# Designing a minibinder for a Sphaerobacter PRC-barrel protein

The target is a PRC-barrel domain-containing protein from Sphaerobacter, possibly just one domain of it.

Target sequence: MSEHRADIHRGVPVVDSDGRGVGIVAGVREDDFLVHRLEACGIYIPKDAVARVESDRVVLSRGVTDIELERWPREMHWPISAGAGGADDFPS

Starting binder: PPPPPAVVIAEMERQYERKIRELRSELSELMKKADEGSRETIREMFRYLDFAQELLDLMKRRQA

Computed backbone of the complex, before any changes:
Amino acid sequence: MSEHRADIHRGVPVVDSDGRGVGIVAGVREDDFLVHRLEACGIYIPKDAVARVESDRVVLSRGVTDIELERWPREMHWPISAGAGGADDFPS
Amino acid sequence: PPPPPAVVIAEMERQYERKIRELRSELSELMKKADEGSRETIREMFRYLDFAQELLDLMKRRQA
């Protein structure tokens, strides 16, 4: 594991290729990192999708619409879904 | 052109602050009405809000 991929760590804001806010890094794994998102389920973004890491943010190489089309794993980061039947969605 | 990074980050902070505050208030009201079967689930929801708050706090420190 390497936090050297490299300054990606909990609390770093993540933006897409157009500078739009995506979320906040919630955890880092060997090949991906979990991004908590306010209005959507958390998403595991592969480190390969990072265009660059700046001093104050992680910049992705994809736009938010492309990110939504990717089949990267989602996470239920909000127990509402657990109470509402386990979907990662929006029924609550 | 895209907005400056500091503007985007500040807006993310404000959105997180508002949402966490709203959900804490709603959960507090639900806890007052909770029967025994619901109480642990609501407690888990508070823990998840604490997790979101921790992320927000970490992000805010980077902006200082």

All structures and binding outcomes here are computed predictions, not measurements.

## 1. Met12Glu

What is the binding outcome of Met12Glu in the starting binder?

Prediction: A large reduction. Met12, on the binder's first helix, rests against target Gly23; with glutamate, no reliable pose emerges. Glycine leaves the backbone exposed to a close neighbour, and burying a charge there is probably costly.

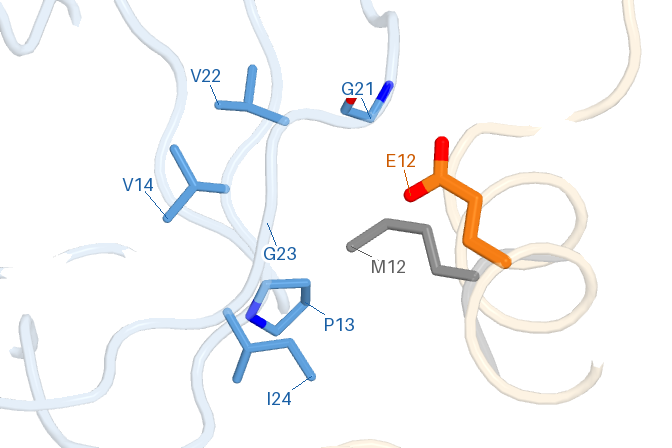
Met12Glu overlaid on the earlier pose near target Gly23, with the old side chain gray, the new one orange and target residues blue. Dashes in these pictures mark polar contacts in a single prediction; the text goes by what most predictions agree on, which may be fewer bonds.

## 2. Leu55Tyr

How does Leu55Tyr compare in affinity with the best design so far, still the starting binder?

Prediction: It falls far short. Leu55, on the binder's second helix, nestles against target Ile24, Ala26 and His36. Tyrosine leaves the placement uncertain, perhaps because its rigid ring cannot fit leucine's space.

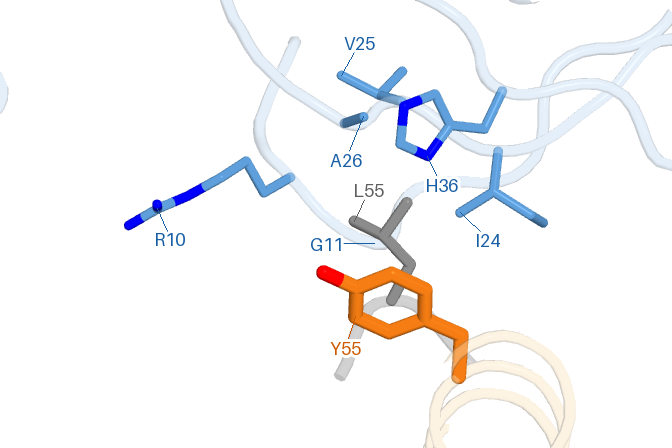
Leu55Tyr near target Ile24, Ala26 and His36.

## 3. Ala52Leu + Met59Ser

Is Ala52Leu + Met59Ser likely to strengthen binding?

Prediction: Yes, likely. On the second helix, Ala52 only grazes target His36, whereas leucine packs against it. Met59 lies on target Pro13 and Ile24; serine trades those contacts for a backbone-to-backbone hydrogen bond with target Gly11.

Elsewhere, binder Phe51 gains contact with target His77 and binder Leu55 with target Arg10, while binder Arg62 loses its hydrogen bond to target His9. Leucine may fill a gap and serine may let the backbones approach, but neither can be credited alone. Both edits are carried forward.

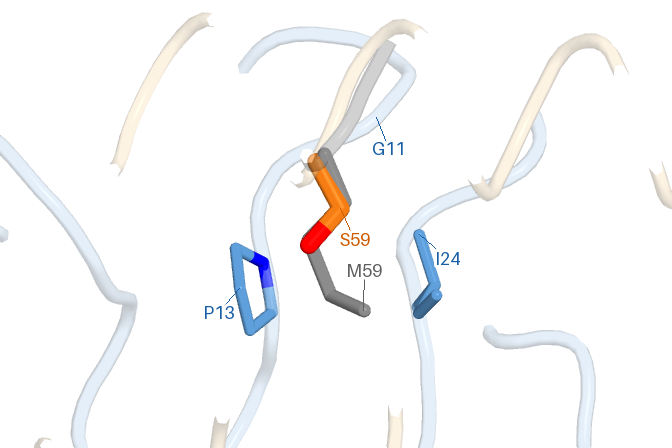
Met59Ser near target Gly11, Pro13 and Ile24.

## 4. Leu55Thr

Is the interaction likely to be reinforced by Leu55Thr?

Prediction: No, likely badly undermined. Binder Leu55 now touches target Arg10 as well as Ile24, Ala26 and His36. Threonine, shorter and polar, gives no dependable pose and probably cannot reproduce that packing.

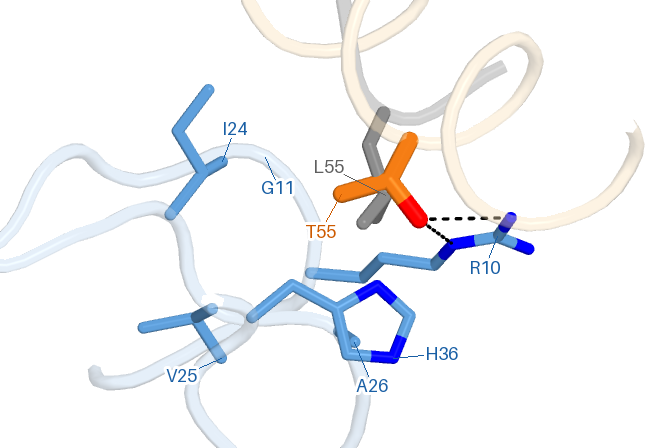
Leu55Thr near target Arg10, Ile24, Ala26 and His36.

## 5. Leu55Ala

Does the Leu55Ala design hold the target more tightly?

Prediction: Seemingly not; its grip loosens sharply, and the complex is left undefined. Alanine is nonpolar and suits a helix, but its methyl group presumably leaves a void where leucine meets target Ile24 and Ala26.

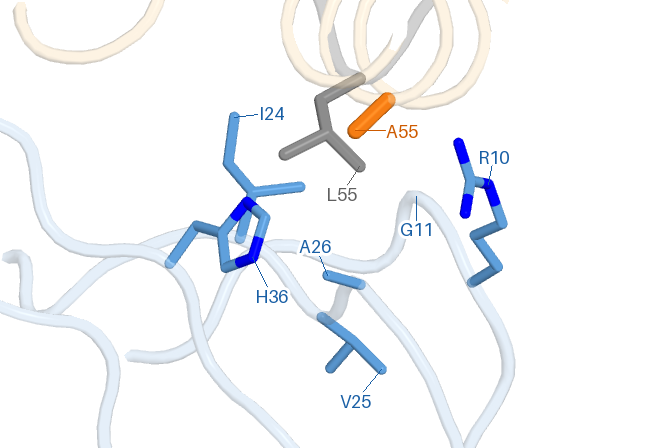
Leu55Ala near target Ile24, Ala26 and His36.

## 6. Phe51Arg

What does Phe51Arg do to binding?

Prediction: It reduces it greatly. Phe51, a helical turn from binder Leu55, lays its ring against target Ala26, His36 and His77. With arginine, no convincing arrangement appears. A flexible, charged chain is probably a poor substitute for that flat, nonpolar surface.

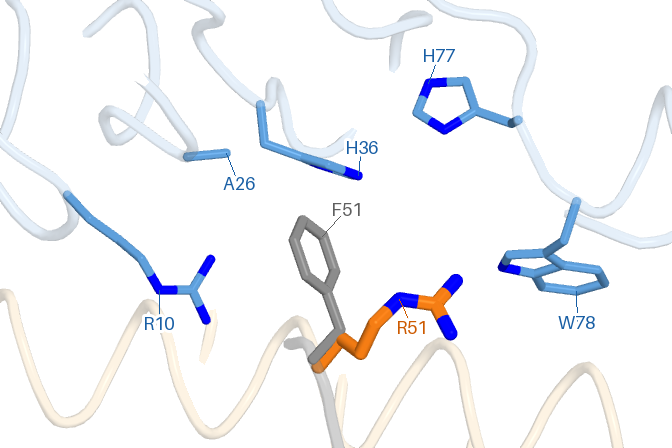
Phe51Arg near target Ala26, His36 and His77.

## 7. Met45Arg

How does Met45Arg compare in affinity with the best design so far?

Prediction: It matches it closely. Met45, on the second helix, contacts target Trp78 and Phe90, while arginine merely brushes target Pro79 and Gly83. Binder Phe51 also loses contact with target His77. These contacts with the target's C-terminal stretch appear to matter little. The edit is not kept.

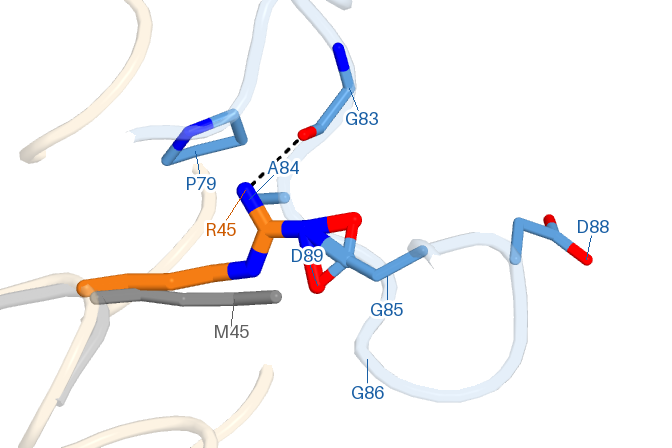
Met45Arg near target Pro79 and Gly83.

## 8. Leu55Phe

Is Leu55Phe likely to strengthen binding?

Prediction: No, it probably weakens it severely, leaving no trustworthy pose. Phenylalanine keeps leucine's hydrophobic character, so its broad ring may simply be the wrong shape beside target Ile24, Ala26 and His36.

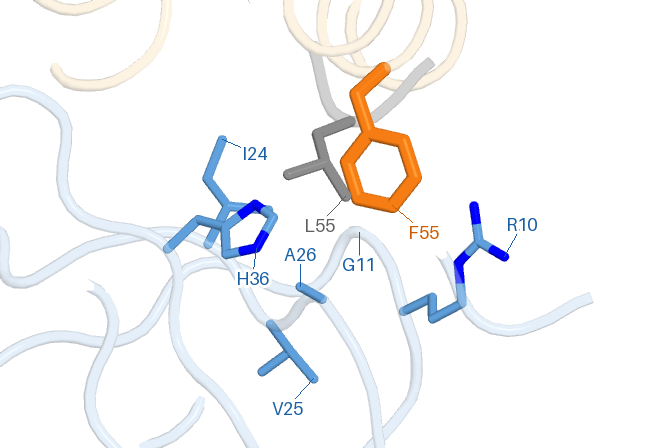
Leu55Phe near target Ile24, Ala26 and His36.

## 9. Leu55Tyr

Is the interaction likely to be reinforced by Leu55Tyr, now that the binder carries Leu52 and Ser59?

Prediction: No, likely heavily undermined again. Leucine's packing around target Ile24 and His36 gives way to an unresolved placement. The neighbouring edits apparently make no room for a ring.

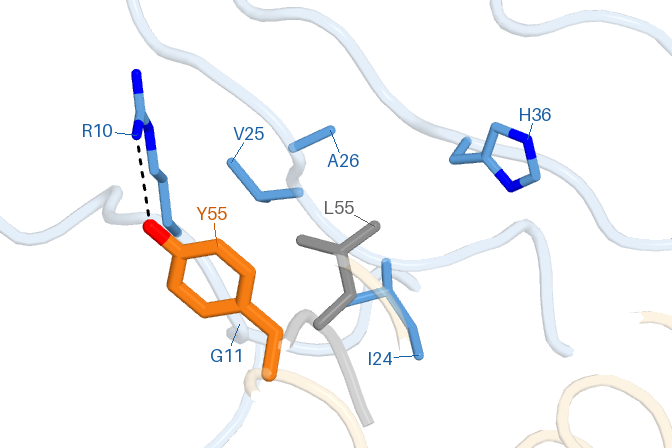
Leu55Tyr near target Arg10, Ile24, Ala26 and His36.

## 10. Tyr16Arg

Does the Tyr16Arg design hold the target more tightly?

Prediction: Seemingly not; its grip is far looser. Tyr16, on the first helix, packs against target Ile24, His36 and Leu38, and hydrogen bonds to both the side chain and backbone of His36. Arginine yields no reliable pose. It can donate hydrogen bonds, but probably lacks the geometry of a ring tipped with a hydroxyl.

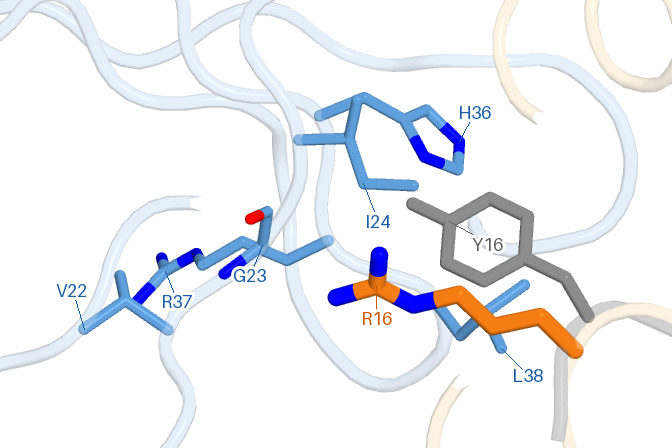
Tyr16Arg overlaid on the earlier pose near target Ile24, His36 and Leu38.

## 11. Gln15Tyr + Phe51Ser

What is the binding outcome of Gln15Tyr + Phe51Ser?

Prediction: A large reduction, with the binder's position uncertain. Gln15, on the first helix, only skims target Leu38, whereas Phe51 covers target Ala26, His36 and His77. Losing that ring is a plausible cause, given Phe51Arg, but the added tyrosine could also contribute.

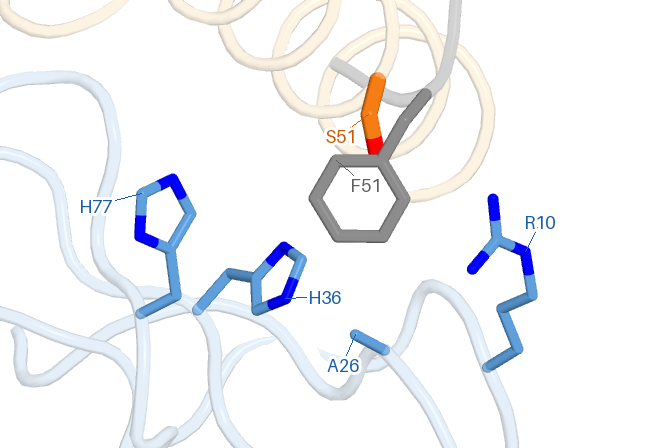
Phe51Ser near target Ala26, His36 and His77.

## 12. Ile9Trp + Lys19Ser

How does Ile9Trp + Lys19Ser compare in affinity with the best design so far?

Prediction: It falls well short, a large drop with no credible docking. On the first helix, Ile9 sits against target Pro13 and Arg57, and Lys19 against target Leu38. Tryptophan may crowd its site and serine may be too short for its own, but their effects cannot be separated.

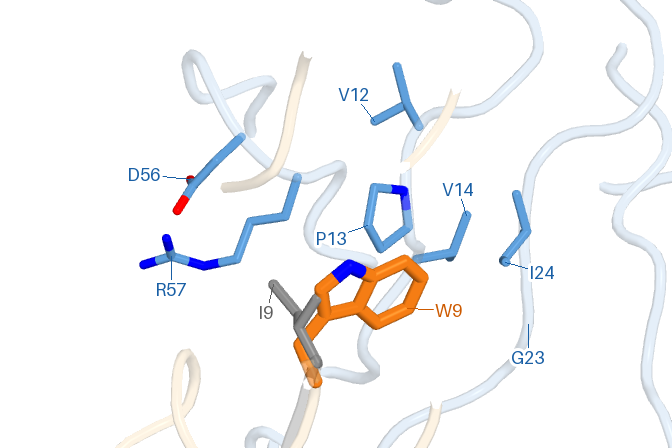
Ile9Trp overlaid on the earlier pose near target Pro13 and Arg57.

## 13. Tyr16Thr

Is Tyr16Thr likely to strengthen binding?

Prediction: No, it probably weakens it greatly, and no clear pose remains. Threonine keeps a hydroxyl but likely cannot carry it to target His36 or cover Ile24 and Leu38. As with arginine, hydrogen-bonding ability alone seems insufficient.

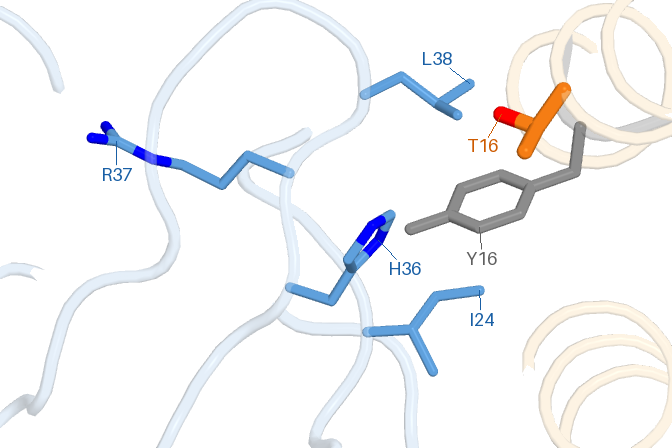
Tyr16Thr overlaid on the earlier pose near target Ile24, His36 and Leu38.

## 14. Leu55Met

Is the interaction likely to be reinforced by Leu55Met?

Prediction: No, likely severely undermined. Methionine is nonpolar and close to leucine in size, yet gives no dependable complex. The old contacts do not explain so large a loss, though the site around target Ile24 and Ala26 may need leucine's branched shape.

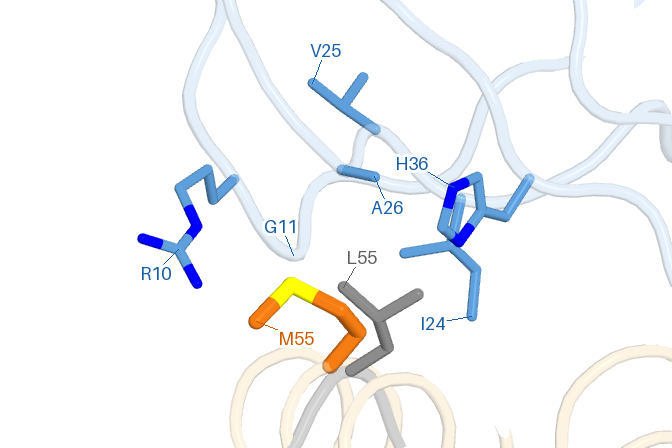
Leu55Met near target Ile24, Ala26 and His36.

## 15. Leu55Glu

Does the Leu55Glu design hold the target more tightly?

Prediction: Seemingly not; its grip weakens drastically, and its placement is unresolved. Glutamate could in principle pair with target Arg10, but it probably loses leucine's fit and puts a charge against nonpolar Ile24 and Ala26.

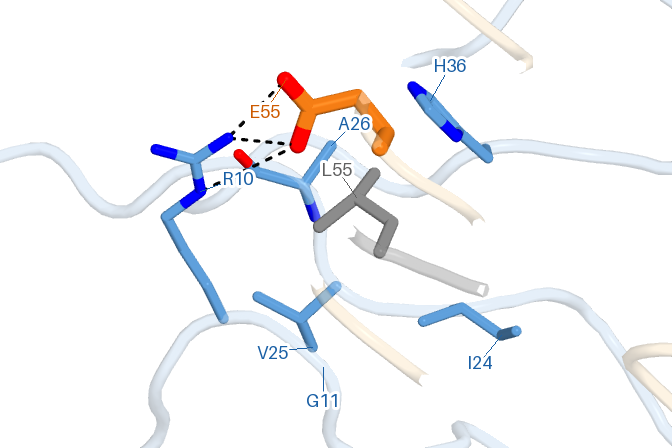
Leu55Glu near target Arg10, Ile24 and Ala26.

## 16. Arg62Ala

What does Arg62Ala do to binding?

Prediction: It improves it. Arg62, near the end of the second helix, leans on target His9 and Val12. Alanine gives these up and only lightly touches target Ser55 and Asp56, while binder Phe51 loses contact with target His77. The contacts do not explain the gain, although removing a bulky, charged chain may let the helix end settle. The edit is kept.

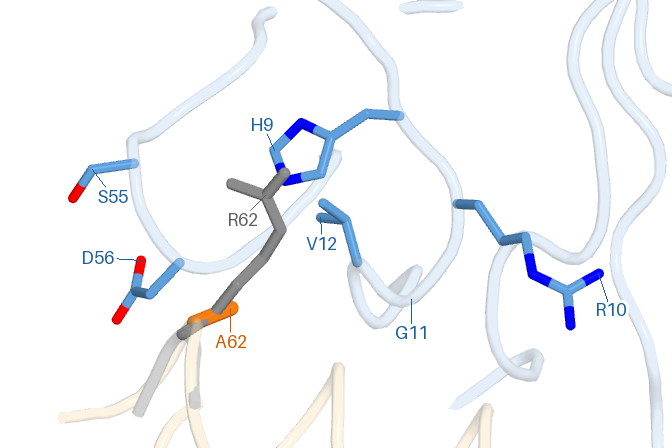
Arg62Ala near target His9, Val12, Ser55 and Asp56.

## What the predictions favor

The best design overall carries Ala52Leu + Met59Ser + Arg62Ala. It is predicted to bind far better than the start, with a confidently modelled interface.

Final binder: PPPPPAVVIAEMERQYERKIRELRSELSELMKKADEGSRETIREMFRYLDFLQELLDLSKRAQA

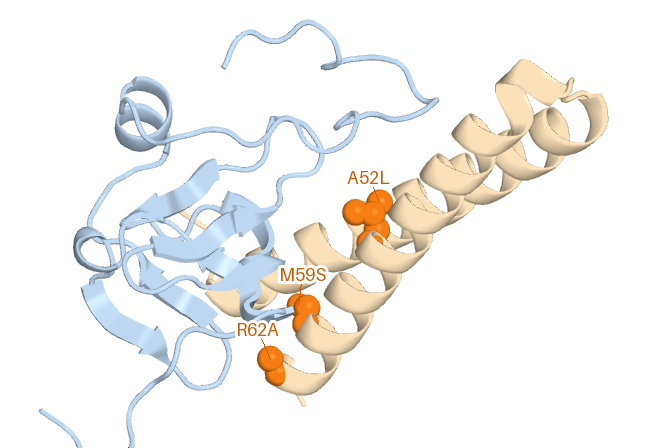
The final complex, with the target pale blue, the binder pale orange and side chains that differ from the start as orange spheres.

The predictions favor a closely fitted core around target Ile24, Ala26 and His36. The binder needs leucine at 55, where every replacement fares far worse, tyrosine at 16 for packing and hydrogen bonding, and phenylalanine's nonpolar ring at 51. Uncharged Met12 suits the surface at target Gly23.

Around this core, they favor binder Leu52 against target His36 together with small Ser59 beside target Gly11, and alanine over arginine at 62. Binder Ile9 and Lys19, changed only together, are best retained, whereas position 45 tolerates arginine. Binder Glu54 forms a salt bridge with target Arg10, and binder Tyr48 and Gln63 hydrogen bond to target His36 and the Asp56 backbone, respectively, though these positions are untested.

Avoid charges at binder positions 12, 16, 51 and 55, shortening the aromatic side chains at 16 and 51, and assuming that another hydrophobic residue can replace Leu55.